# A nanobody against a Mor transcription activator domain protein

The target is a Mor transcription activator domain-containing protein from Gallibacterium.

Target sequence: MDQLTLNDVRHCLPEVVLEMIDVLGFADTQQVIDKFGGTRLYFMDKARYYKLIKETINENVANKMRDFFRTESVYIPRCDVALRLLRNMQFKAEYDCLVDSGVSGRMAMVQLCPKYNITDRTGWQILKGHWQQAYQQDLF

Starting nanobody, numbered sequentially rather than by an antibody scheme: EVQLVESGGGVVQPGGSLRLSCVASRIIDDIGSIAWYRQTPGNQRDWLATIYRRGKTIYADSVKGRFTVSRDNAKNTVYLQMNSLRPEDTALYYCRDLFFGYWGQGTLVTVSS

Backbone model:
Amino acid sequence: MDQLTLNDVRHCLPEVVLEMIDVLGFADTQQVIDKFGGTRLYFMDKARYYKLIKETINENVANKMRDFFRTESVYIPRCDVALRLLRNMQFKAEYDCLVDSGVSGRMAMVQLCPKYNITDRTGWQILKGHWQQAYQQDLF
Amino acid sequence: EVQLVESGGGVVQPGGSLRLSCVASRIIDDIGSIAWYRQTPGNQRDWLATIYRRGKTIYADSVKGRFTVSRDNAKNTVYLQMNSLRPEDTALYYCRDLFFGYWGQGTLVTVSS
């Protein structure tokens, strides 16, 4: 079985999800997917759907989504497995880049774990690579 | 990993136009959401404009109406069209990938009579 590439996983995600990552970051996008996956949000109805997001997640996410999607009807896909796989692949790529540039593995974790909102133990588990095969099965 | 290369800078007279390009590395087969910044010596980088994956654009008030950002996904390229250039637009211009946070090397724009 060929190993999945970053491009393979990115192509499994709808463009709206990749766009949400650009606007919200991985952690907040994961919350939106977890809470609203499989539903459609109607941002033209600013009072109802804004309030729902604010109360379910937080005001910061609600503000960013309202400001970005303004008049859209947005389907929130069920893609939490693909999203986490993409996060793990990007985390590993950034780690490898830092270590290759001379940063110690411990210092790389100090820089990266807060960015991805994960623990250092989770960061070390990502580097072991065991997650990739498990997620590939769930993805397909 | 994603790397970005800016190009298209140069010397232009006030009132002139330039088009900058931001090309993504071929390691990633598509360019994502891109923001343009500029920097003058001794100052922080100033945000100018953003184009998202699906084509939505936003602009800083200082450049709205004069600058236009666009994308050509087939070429893995984002453009910054700068019109009605002024001496105060003289700066080093950078693109930044929003997903990974990587910066390009910058391209110099000089607006002088």

All structures and binding changes described here come from a computational model, and none has been measured.

## CDR1 and the flank of CDR2

Engineered into the starting nanobody, our incumbent, the replacements I27→F, D29→S and I58→R are predicted to preserve binding. In CDR1, F27 gives up the backbone hydrogen bond that I27 makes to target N7, while S29 hydrogen-bonds to N7 in place of target H11. The binder's D30 loses its salt bridge with target R10. In CDR2, R58 reaches the target where I58 does not, pairing with D22 and lying against F68. Gains and losses may cancel, and the incumbent stays.

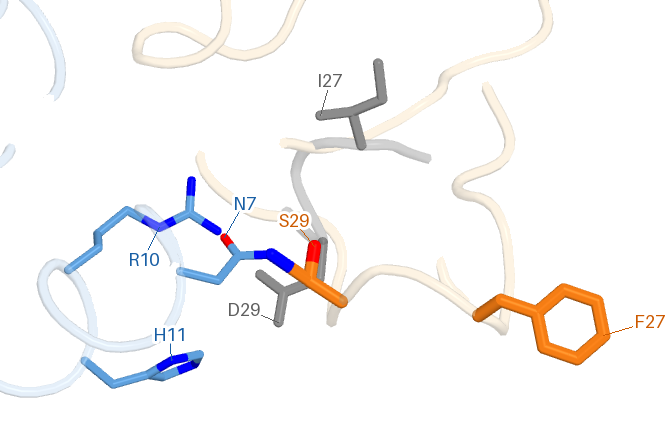
D29→S and I27→F near target N7, R10 and H11, with old side chains in gray, new ones in orange and target residues in blue. Each close-up shows one of several predicted models, with close polar atoms joined by dashes; the discussion ignores those that don't recur across predictions.

The thing to know about I34→V is that it leaves the predicted interaction essentially alone. Neither side chain makes lasting contact with the target, so trimming one carbon from this CDR1 residue has little to disturb. The replacement is not kept.

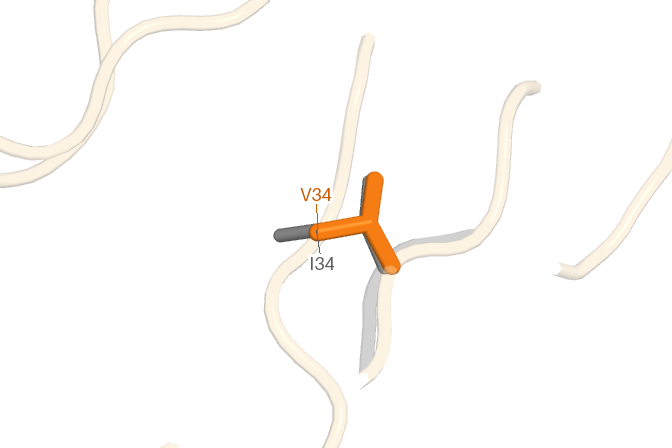
I34→V, with no target residue near enough to be drawn.

Our model suggests that I31→P, I58→E and G101→K together hardly affect recognition of the target. These positions, one in each CDR, stay clear of the target before and after, which probably explains how a proline and new charges are tolerated. The incumbent is unchanged.

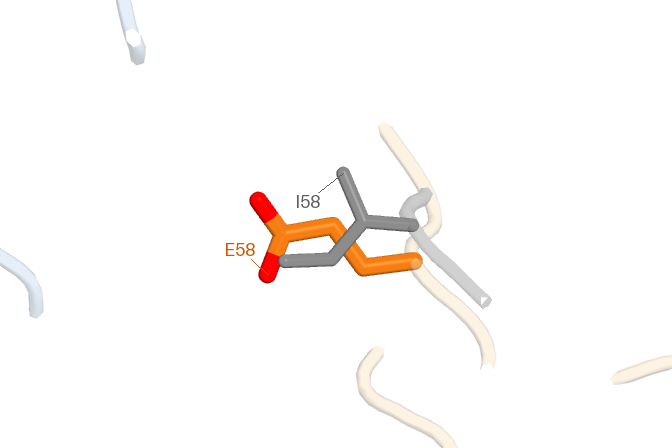
I58→E, with no target residue within drawing range.

## CDR2 and the target's acidic helix

If R54→H is made, binding is likely to be far poorer. In the incumbent, this CDR2 arginine lies along target E15, V16 and E19, makes a backbone hydrogen bond to E19, and forms salt bridges with E19 and E72. Histidine is shorter and mostly uncharged, so it presumably cannot serve this acidic patch. The model finds no reliable placement for the mutant, and we keep R54.

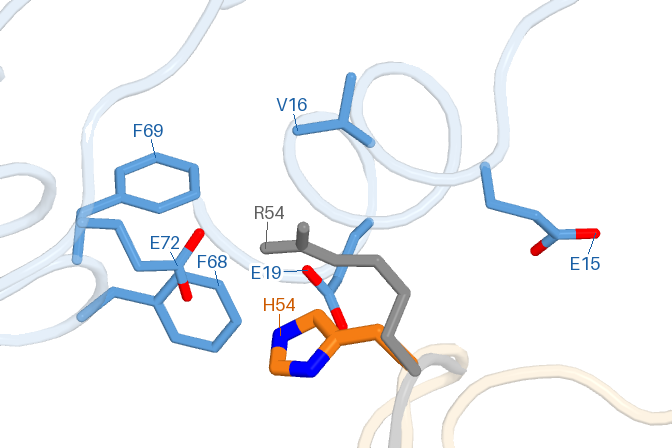
R54→H, laid onto the incumbent's pose, beside target E15, V16, E19 and E72.

Introduced into the incumbent, R53→G loosens predicted binding, plainly but less severely. The binder's R53 rests against target L18 and E19 and forms a salt bridge with D22, although it also sits near the like charge of target R10. Glycine only grazes target E15 and E19, and in CDR1 the D29 hydrogen bond and D30 salt bridge disappear. Removing the side chain seems to cost more than any relief from repulsion returns, so R53 stays.

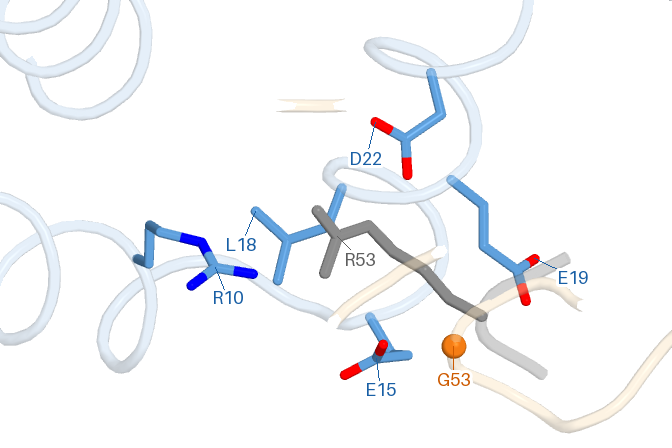
R53→G among target R10, E15, L18, E19 and D22.

The thing to know about D29→L, R53→S and L98→F is that together they greatly weaken the predicted interaction. Leucine cannot reproduce the hydrogen bond from binder D29 to target H11, serine lacks the reach and charge of R53, and phenylalanine adds bulk where the binder's L98, in CDR3, meets target D22. With no trustworthy pose, we cannot apportion the loss. None is kept.

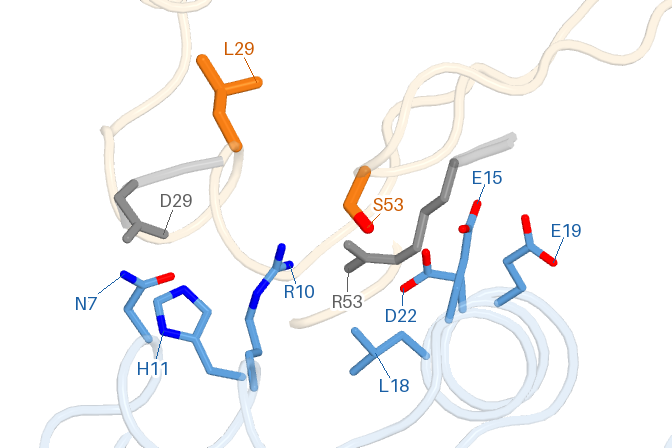
R53→S and D29→L, with target N7, H11, L18, E19 and D22.

Our model suggests that I28→F, D29→Q and Y52→E severely hinder recognition, and the mutant is dropped. In the incumbent, I28 only brushes target N7 and R10, D29 meets N7 and H11, and Y52 nestles against target E19, V23 and F68. Putting a negative charge beside E19 while removing the ring is a plausible culprit, but the mutant's placement is uncertain and the replacements are not separated.

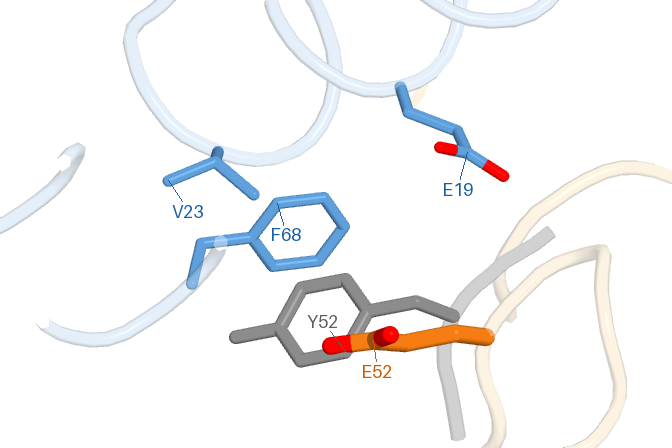
Y52→E beside target E19, V23 and F68.

If Y52→M, R54→I and F100→W are made, binding is expected to be much poorer. The binder loses the ring at 52 and the salt bridging at 54, and gains a larger ring where CDR3's F100 touches target L6 and Q90. No convincing complex emerges. The histidine mutant shows that losing R54 can be enough, so this says little about tryptophan at 100. The incumbent stands.

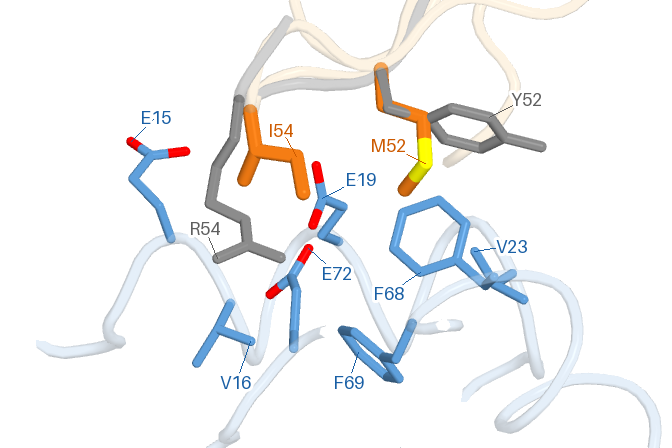
R54→I and Y52→M, overlaid on the incumbent's pose, with target E15, E19, V23, F68 and E72.

Built into the incumbent, I28→W, D29→S and R53→L preserve predicted binding. W28 takes over from binder I27 the backbone hydrogen bond to target N7, S29 scarcely reaches the target, and D30 loses its salt bridge. L53 cannot pair with target D22, but it still covers L18 and E19 and makes a backbone hydrogen bond to E19. Set beside glycine, this suggests that covering the helix is much of the job at 53, though the other replacements may compensate. We carry none forward.

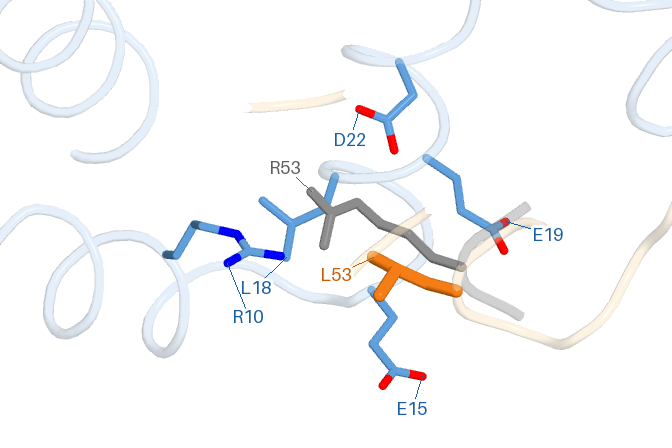
R53→L among target R10, E15, L18, E19 and D22.

## The edges of the interface

The thing to know about D29→S, I34→V and I58→R is that together they strengthen the predicted interaction, making this mutant the new incumbent. S29 hydrogen-bonds to target N7, V34 stays off the target, and R58 comes near target R70, a like charge. I27 loses its backbone bond to target N7, but CDR3 gains contacts: F99 with target D22 and Q90, and F100 with target E94.

The binder may be seating itself slightly differently. No single replacement earns the credit, since I34→V is neutral alone, and so are the other two when combined with I27→F.

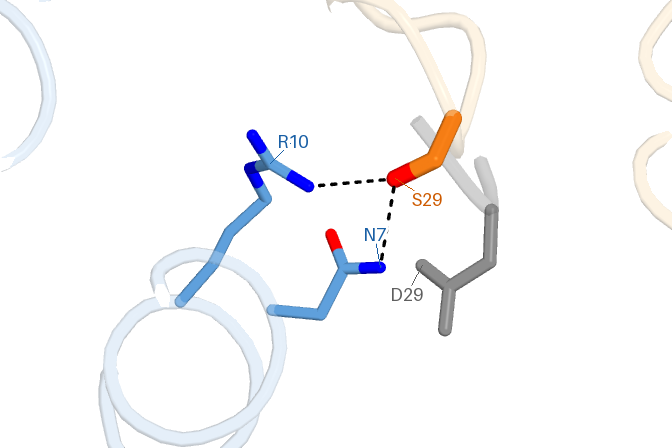
D29→S near target N7 and R10, with the old binder laid onto the new pose.

Our model suggests that S29→D, R53→Y and F100→Y sharply hinder recognition. In the incumbent, S29 bonds to target N7, R53 pairs with target D22, and F100 lies against target Q90 and E94 with a backbone hydrogen bond to K115. The mutant restores an acid at 29, trades a flexible cation for a rigid ring at 53 and adds a hydroxyl at 100. It cannot be placed reliably, so the cause stays open and we discard it.

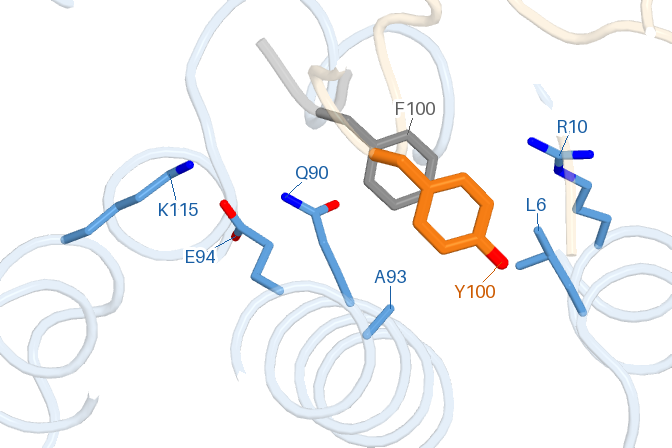
F100→Y with target L6, Q90, A93, E94 and K115.

## The center of CDR2

If Y52→I is made, binding is likely to be far poorer. This replacement tests the tyrosine's contact with target E19, V23 and F68 in isolation. Isoleucine is hydrophobic but short and branched, and probably cannot cover the same surface as a flat ring. The model settles on no dependable pose, and Y52 stays.

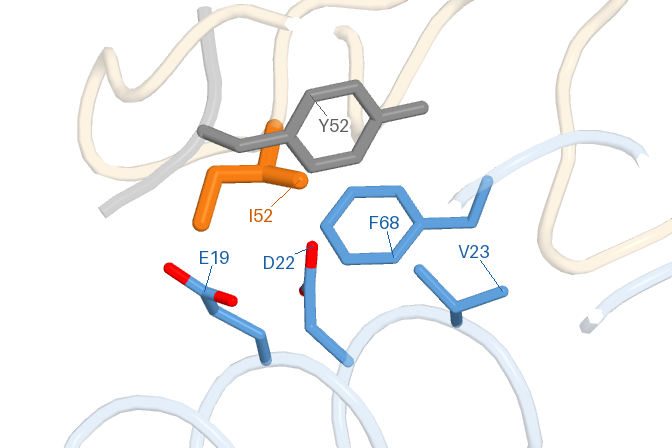
Y52→I beside target E19, D22, V23 and F68.

Engineered into the incumbent, Y52→M greatly loosens predicted binding. Methionine still touches target E19 and F68 but misses V23, and the binder's S29 loses its hydrogen bond to target N7. Together with isoleucine, this suggests that the site needs tyrosine's shape as well as a hydrophobic surface. We keep the tyrosine.

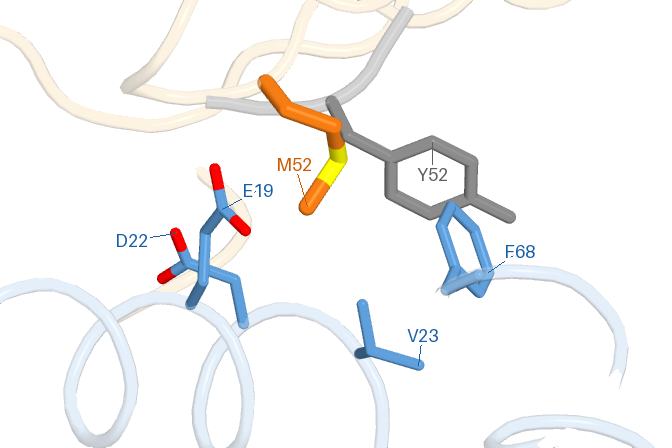
Y52→M with target E19, D22, V23 and F68.

The thing to know about R53→Y, R54→K and F100→N is that they drastically weaken the modelled interaction. Tyrosine removes the charge that pairs with target D22, and asparagine removes the ring beside target Q90 and E94. Lysine keeps the charge at 54 but lacks arginine's broad guanidinium group, which suits an approach to target E19 and E72. Without a credible pose or a single mutant, we cannot tell whether lysine alone would serve. All are dropped.

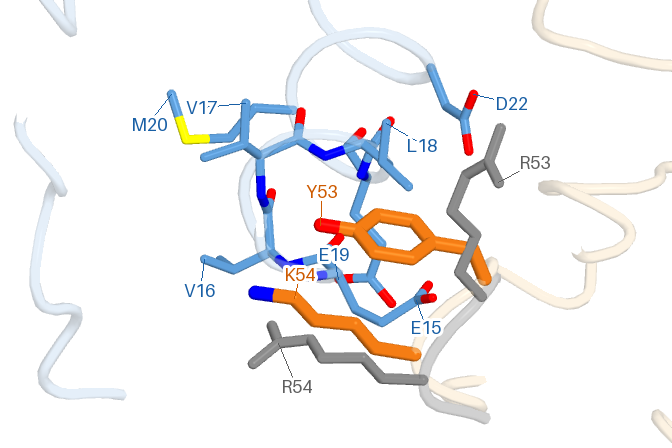
R54→K and R53→Y, placed on the incumbent's pose, along target E15, V16, L18, E19 and D22.

Our model suggests that I27→T, Y52→W and R53→Y strongly hinder recognition, so the incumbent remains. T27 loses the contact I27 now has with target C97. W52, like methionine, touches target E19 and F68 but misses V23. Y53 hydrogen-bonds to target R10 and lies along E15, L18 and E19, but has no salt bridge to D22. The binder's S33 and F99 also stop resting against target D22, and K56 loses its bond to the backbone of target F68. The larger rings may displace their neighbors, though neither is tested alone.

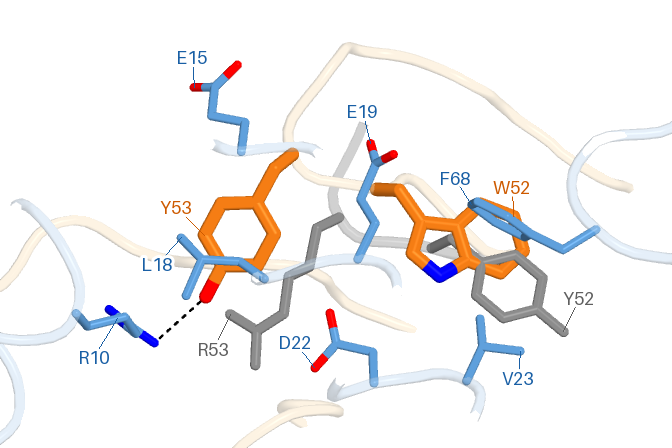
R53→Y and Y52→W with target R10, E15, L18, E19, D22, V23 and F68.

## CDR1, CDR3 and the rim

If S29→T is made, binding is likely to be better, and this mutant becomes the incumbent. Threonine keeps the hydroxyl and adds a methyl group, and the hydrogen bond moves from target N7 to R10. The binder's S33 gains a backbone hydrogen bond to target D22, and R53 settles against that same residue. F99 exchanges target L86 and Q90 for K115. The branched side chain may steady CDR1 in a position that helps the other loops fit.

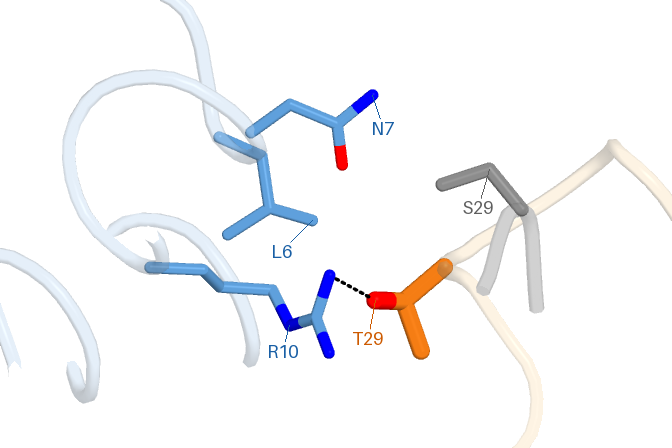
S29→T near target L6, N7 and R10.

Introduced into the incumbent, T29→D, R58→A and G101→Q are predicted to loosen binding greatly. D29 turns to target H11 instead of R10, and Q101 merely skims target K115. By now R58 hydrogen-bonds to the backbone of target D67 and F68 and lies against R70, and alanine loses all of this. Despite a new salt bridge from R53 to target E15, the recent gains at target D22 and K115 vanish. The changes at 29 and 58 are both plausible causes, and none of the replacements is kept.

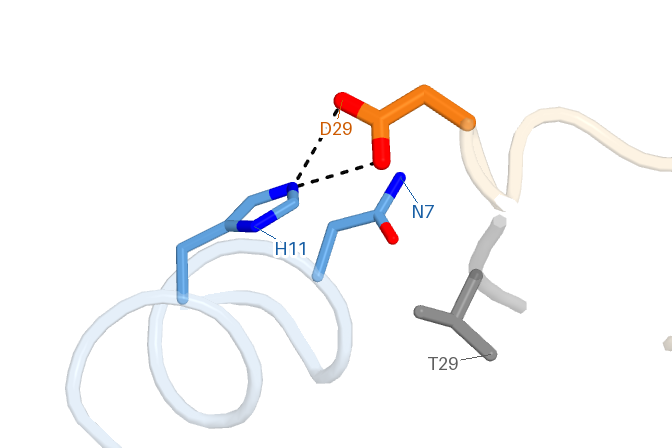
T29→D near target N7 and H11, with the old binder laid onto the new pose.

The thing to know about Y102→R is that it greatly weakens the predicted interaction. In CDR3, Y102 both leans on target E94 and hydrogen-bonds to it. Arginine might seem a natural partner for glutamate, yet it forms no salt bridge and only brushes target L98. The binder's T29 also loses target R10, and S33 and R53 lose their added contacts with target D22. The tyrosine's rigid ring probably positions its hydroxyl in a way that arginine cannot imitate, so it stays.

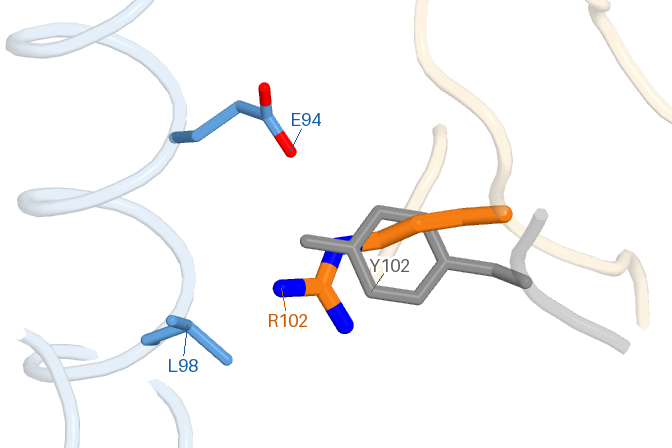
Y102→R with target E94 and L98.

## The interface as a whole

The best design is the incumbent carrying D29→T, I34→V and I58→R. It is predicted to bind far better than the starting nanobody, with moderate confidence in the modelled interface.

Final sequence: EVQLVESGGGVVQPGGSLRLSCVASRIITDIGSVAWYRQTPGNQRDWLATIYRRGKTRYADSVKGRFTVSRDNAKNTVYLQMNSLRPEDTALYYCRDLFFGYWGQGTLVTVSS

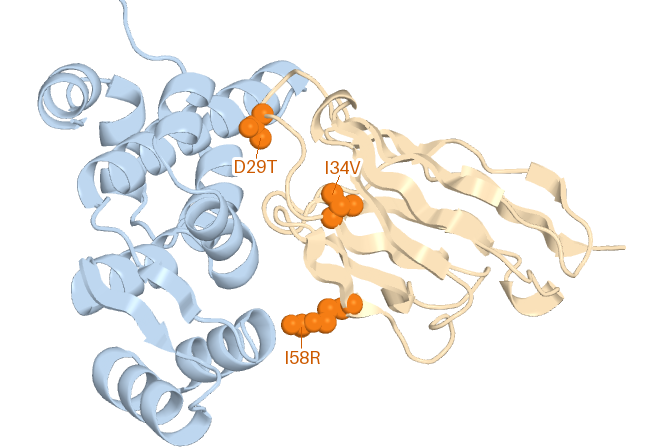
The whole final complex, with the target in pale blue, the binder in pale orange and side chains that differ from the start as orange spheres.

The predictions favor a CDR2 fitted to the target's acidic helix. They want tyrosine at binder position 52, against target E19, V23 and F68, and arginine at 54, pairing with target E19 and E72. Position 53 should cover target L18 and E19. Arginine does so while pairing with target D22, and leucine is tolerated in one combination.

Around that center, the model favors threonine at binder position 29, bonding to target R10, and tyrosine at 102, meeting target E94. It also retains S33 and L98 against target D22, F99 against target I21, F26, K115 and Y116, and F100 against target E94, although none is tested alone. K56 and R58 bond to the target's backbone around F68, but the benefit of R58 appears only in combination.

The predictions argue against swapping the binder's Y52 for an aliphatic side chain, R54 for histidine, R53 for glycine or Y102 for arginine. Tyrosine at 53 is also suspect, since every combination containing it fares much worse. Opposite charge alone does not appear to suffice on this target, where the favored side chains also have the shape and reach to lie against their partners.